Mutating an antibody Fv against prefoldin subunit beta

The target is prefoldin subunit beta: MEMDQETQAKIQELQSYEQNLQALLMQKQAFQMELSETENALKEITSSNEDVFKIVGNIMIKSDKNKIEEDLRKKKDLMDLRLKSIEKQEADLAKQADELKKEVMKKIK

The starting Fv, with each chain numbered sequentially: VH: DVQLQESGPSLVKPSQTLSLTCSVTGDDVALHEYSWIRKFPGNRLEYMGYVNFIGLTKYNPSLKSRISITRDTSKNQYYLDLNSVTTEDTATYYCANEYSLYWGQGTLVTVSA VL: DIVLTQSPATLSVTPGNSVSLSCRASQSVDIFLHWYQQKSHESPRLLIKAISLRESGIPSRFSGSGSGTDFTLSINSVETEDFGMYFCQQDNSNPPTFGGGTKLEIK

All structures and binding changes here are computed predictions, not laboratory measurements.

1. We begin with H:Y50F, L:I31F and L:L53I (H: marks the heavy chain, L: the light; target residues have no prefix). The original residues graze Q89, pack on K84 and pack on D77, respectively. With these mutations, the binder likely ranks alongside the starting design, which remains our template, the best so far. H:F50 packs on Q89, L:F31 adds L81 and L:I53 keeps D77, but the extra packing brings no evident gain.

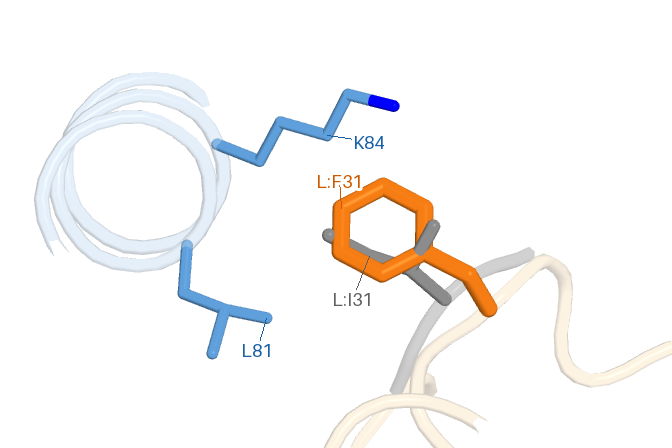
L:I31F beside L81 and K84, with the old side chain gray, the new one orange and target residues blue. Throughout, dashed lines are the polar contacts of just the one model drawn; the text counts only contacts that most of the models share.

2. Next, L:L53H replaces the leucine resting on D77. It seems to leave predicted affinity intact, and the template stays. The histidine cannot be placed reliably, so contacts offer no explanation.

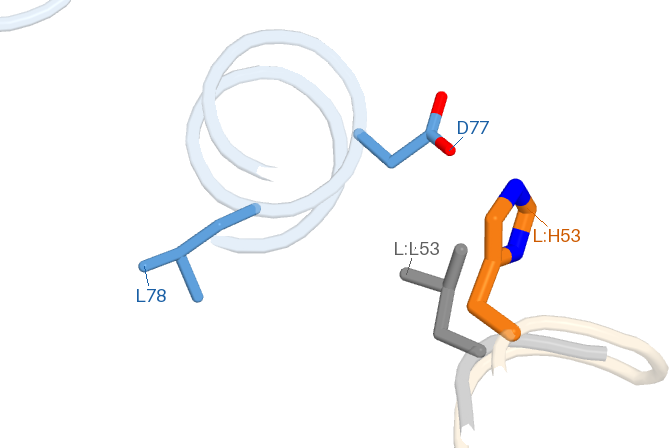
L:L53H near D77 and L78.

3. H:K58F, in CDR-H2, replaces a lysine that forms a salt bridge with D92. Applied to the template, it is predicted to favor binding, and we carry it forward. The ring packs on Q89 and D92, while H:Y50 gains a hydrogen bond to Q89. An exposed salt bridge competes with water, so a rigid ring covering these side chains may be worth more.

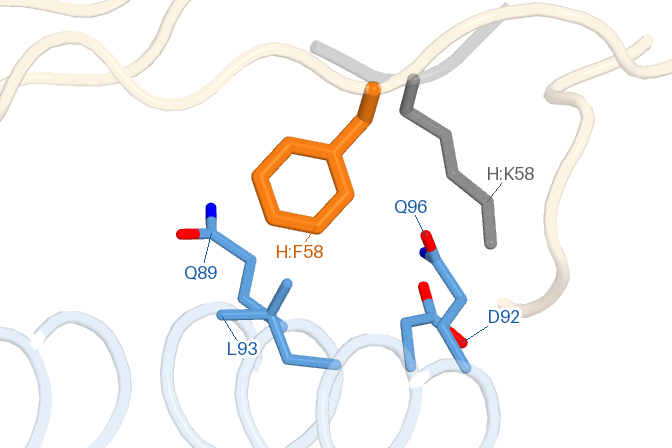
H:K58F with Q89, D92, L93 and Q96.

4. Now take H:N52Y, H:F58L and L:D91E. H:N52 hydrogen-bonds to Q89, H:F58 covers Q89 and D92, and L:D91 holds K88 by a backbone hydrogen bond and a salt bridge. The predicted classification is strongly affinity-reducing, so we keep the template. No reliable pose emerges. Tyrosine may crowd Q89, but the three effects cannot be separated.

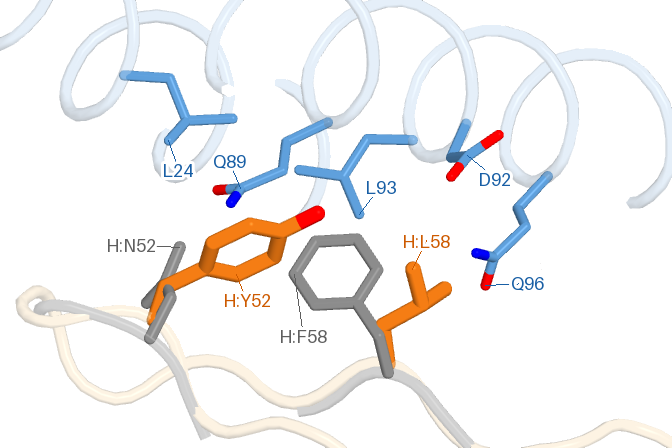
H:N52Y and H:F58L overlaid on the template's pose, with L24, Q89, D92, L93 and Q96.

5. H:E33L replaces another hydrogen-bond partner of Q89, and L:N94R an asparagine brushing D92. Here's what the pair does in the model: it lowers affinity sharply, and we discard it. The pose is uncertain. Arginine could in principle pair with D92, but it may be too long here, or the branched leucine may fit poorly.

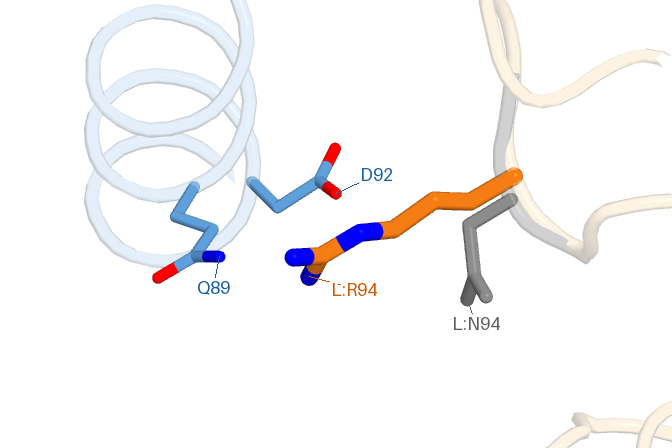
L:N94R overlaid on the template's pose, near Q89 and D92.

6. H:I54K and H:Y99F change residues packed on L24 and L81, respectively. For binding to the target, the pair is predicted to be detrimental, and the template stands. Without a dependable pose we can only infer a cause: a charged lysine is a poor partner for the nonpolar L24.

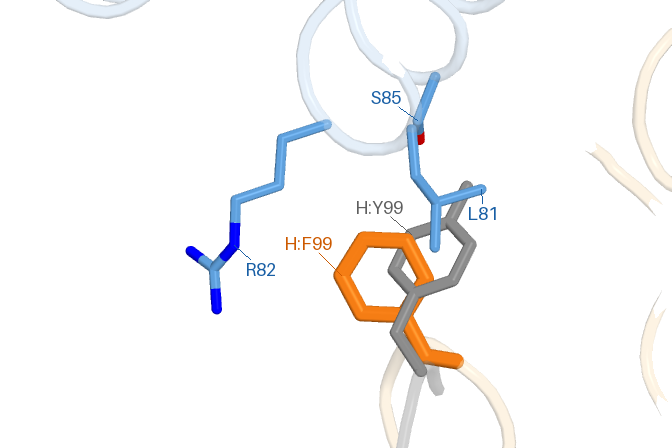
H:Y99F beside L81, R82 and S85.

7. Consider H:I54T, L:L53Q and L:N94E, where the template packs on L24, packs on D77 and skims D92. With these mutations, the binder likely ranks far below the template, and we drop them. Again the pose is unresolved. Threonine offers L24 less nonpolar surface, and glutamate might repel D92; either could contribute.

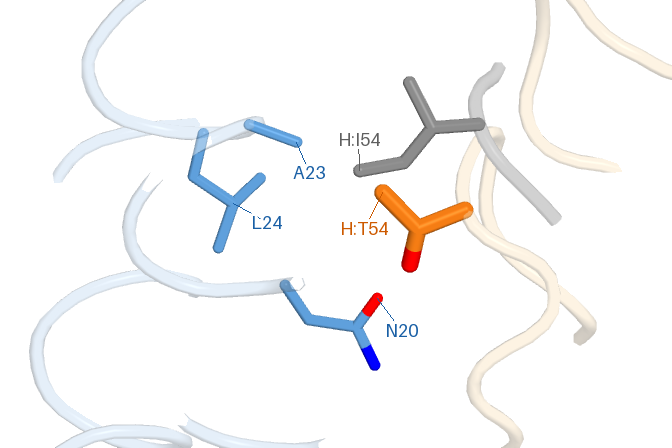
H:I54T near N20, A23 and L24.

8. This mutant combines H:E33M, H:Y99F and L:P96E. H:E33 hydrogen-bonds to Q89, H:Y99 packs on L81, and L:P96 has no consistent contact. The trio seems to enhance predicted affinity and becomes the template. H:F99 spreads across L78, L81, R82 and S85, while H:M33 grazes S85 and Q89 and L:E96 just reaches K88. The H:Y50 bond to Q89 and H:I54 packing on L24 disappear. Shedding the tyrosine hydroxyl may let the ring settle better, though no mutation is isolated. Its presence here also points suspicion at H:I54K in mutant 6.

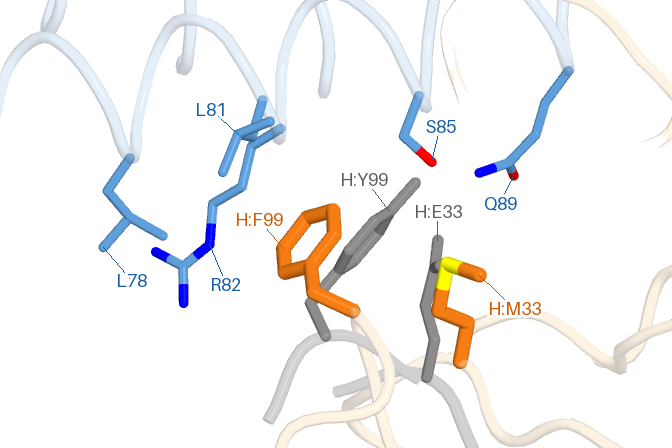
H:Y99F and H:E33M with L78, L81, R82, S85 and Q89.

9. H:F58N replaces the ring on Q89 and D92, and L:N92Q lengthens a hydrogen-bond partner of K84. Applied to the template, they are expected to disfavor binding, so we leave them behind. H:N58 retains only D92, L:Q92 has no stable contact, and H:L56 leaves N20. New hydrogen bonds to D92 and Q96 and restored packing on L24 apparently cannot compensate.

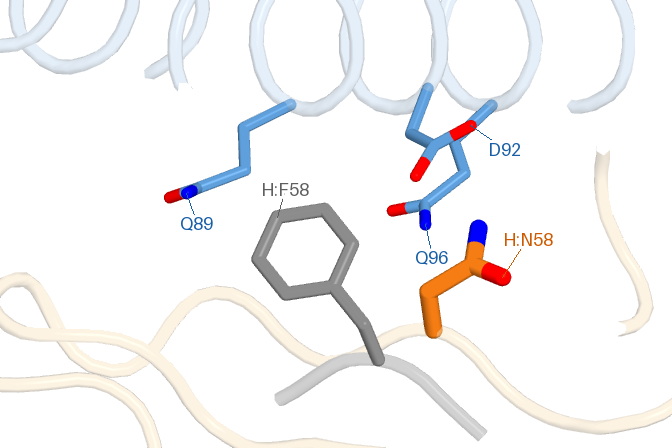
H:F58N near Q89, D92 and Q96.

10. Then come H:F53G and L:N92D. H:F53 packs on L24, Q27 and I86, and L:N92 hydrogen-bonds to K84. The computed classification is strongly affinity-reducing, and the template is unchanged. No trustworthy pose results. Aspartate could complement K84, so I suspect the glycine, which removes a whole aromatic anchor and loosens the loop.

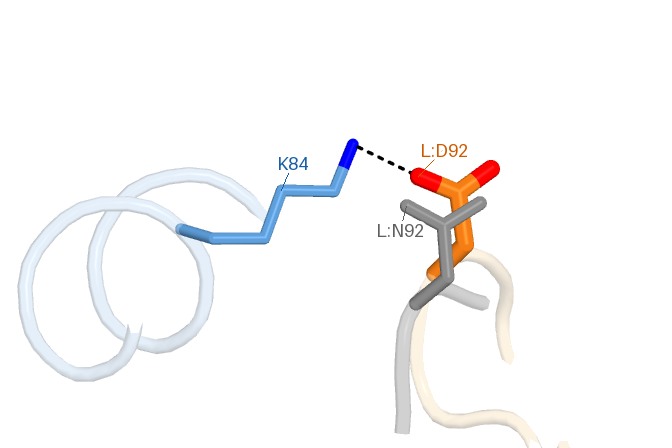
L:N92D beside K84.

11. We turn to H:F58H, L:I31F and L:F32W. H:F58 covers Q89 and D92, L:I31 now lacks a lasting contact, and L:F32 packs on L81 and K84. Here's what they do in the prediction: they lower affinity, and we set them aside. H:H58 only grazes D92. L:F31 reaches K84, while L:W32 contacts K84, S85 and K88 but not L81. Weaker packing at H:58 would fit mutants 3 and 9, though light-chain bulk may also matter.

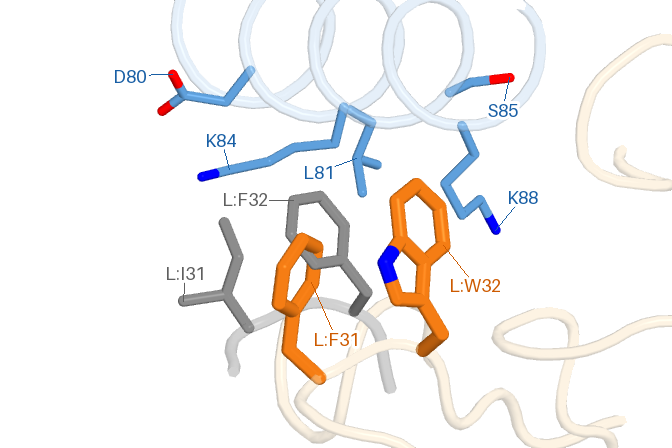
L:F32W and L:I31F with D80, L81, K84, S85 and K88.

12. H:L56S and L:N94S shrink a leucine packed on N20 and L93 and an asparagine now packed on K88. For binding, the pair is predicted to be beneficial, giving us a new template. H:S56 hydrogen-bonds to N20, and L:S94 to D92. H:Y50 also bonds to D92, H:M33 packs on Q89 and H:I54 regains L24, although H:E98 loses its salt bridge with R82. Short hydroxyl side chains may suit these polar partners, supplying hydrogen bonds without crowding.

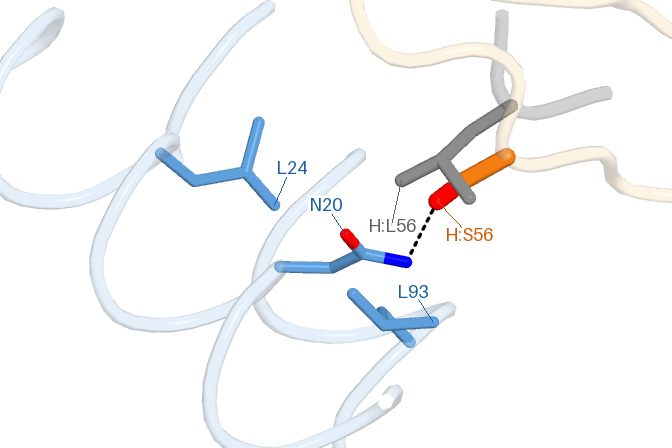
H:L56S near N20, L24 and L93.

13. Next are H:E98Y, H:F99L and L:S93G. H:E98 hydrogen-bonds to S85, H:F99 packs on L81, R82 and S85, and L:S93 brushes K88. With these mutations, the binder likely ranks far below the template, which we retain. H:Y98 packs on R82 and bonds to its backbone, but H:L99 keeps only L81, and L:L53 loses D77. L:G93 still brushes K88. Loosening CDR-H3's hold around S85 is a plausible cause.

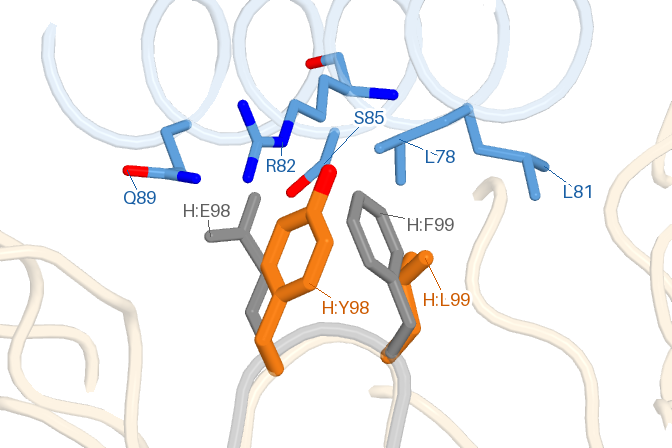
H:F99L and H:E98Y with L78, L81, R82, S85 and Q89.

14. Now we try L:F32A, L:D91S and L:N92L. L:F32 packs on L81 and K84, L:D91 bonds to K88 through its backbone, and L:N92 packs on and hydrogen-bonds to K84. Together they seem to enhance modelled affinity, and we adopt them. L:A32 just touches L81, L:S91 keeps the backbone bond, and L:L92 packs on K84. L:D30 gains a salt bridge with K84, despite nearing the like-charged D80. H:F53 loses I86, and L:K49 loses L81. Removing the ring may let K84 settle between leucine and aspartate, though the credit belongs to the set.

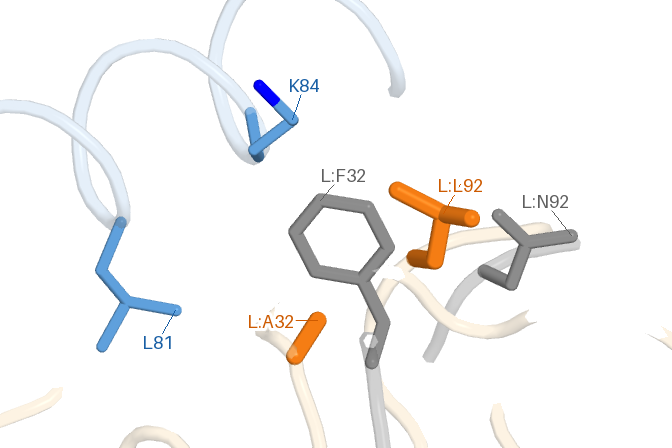
L:N92L and L:F32A beside L81 and K84.

15. L:S93T adds a methyl group to the serine skimming K88. Applied to the template, it is predicted to be binding-neutral, so we keep serine. Threonine touches K88 just as lightly, suggesting this side chain contributes little.

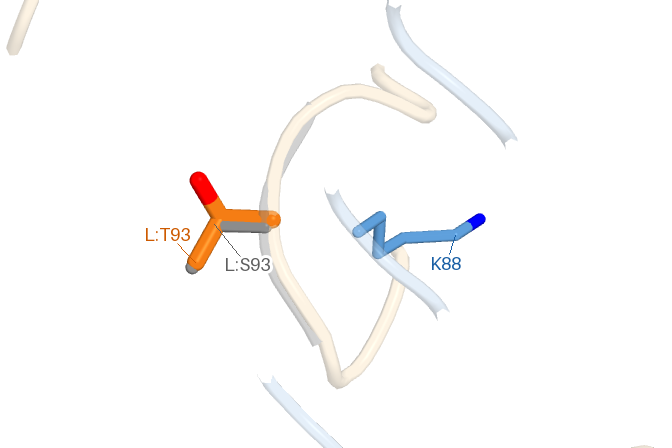
L:S93T beside K88.

The best design is mutant 14, carrying H:E33M, H:L56S, H:K58F, H:Y99F, L:F32A, L:D91S, L:N92L, L:N94S and L:P96E. It is predicted to bind far better than the start, with a confidently modelled interface.

Its sequence is: VH: DVQLQESGPSLVKPSQTLSLTCSVTGDDVALHMYSWIRKFPGNRLEYMGYVNFIGSTFYNPSLKSRISITRDTSKNQYYLDLNSVTTEDTATYYCANEFSLYWGQGTLVTVSA VL: DIVLTQSPATLSVTPGNSVSLSCRASQSVDIALHWYQQKSHESPRLLIKAISLRESGIPSRFSGSGSGTDFTLSINSVETEDFGMYFCQQSLSSPETFGGGTKLEIK

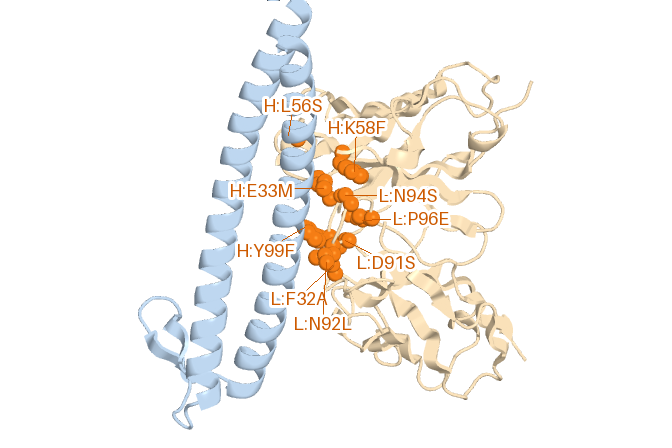
The final complex, with the target pale blue, the binder pale orange and mutated side chains as orange spheres.

So what does this helical surface want? The predictions favor nonpolar packing at three places: H:F53 and H:I54 on L24, H:F99 across L81, R82 and S85, and H:F58 against D92. Only the last was tested alone.

Around these, they favor mostly compact polar partners: H:N52 for Q89, H:S56 for N20, H:E98 for S85, and L:S94 with H:Y50 for D92. H:M33 adds flexible packing on Q89. The target's lysines take acidic partners and packing along their stems: L:D30 and L:L92 at K84, and L:E96 and L:S94 at K88, which also bonds to the backbone of L:S91.

With the caution that these changes came in combinations, the predictions argue against replacing phenylalanine with something smaller at H:53, H:58 or H:99, making H:54 polar, adding bulk at H:52 or L:32, and placing long, charged side chains at L:94.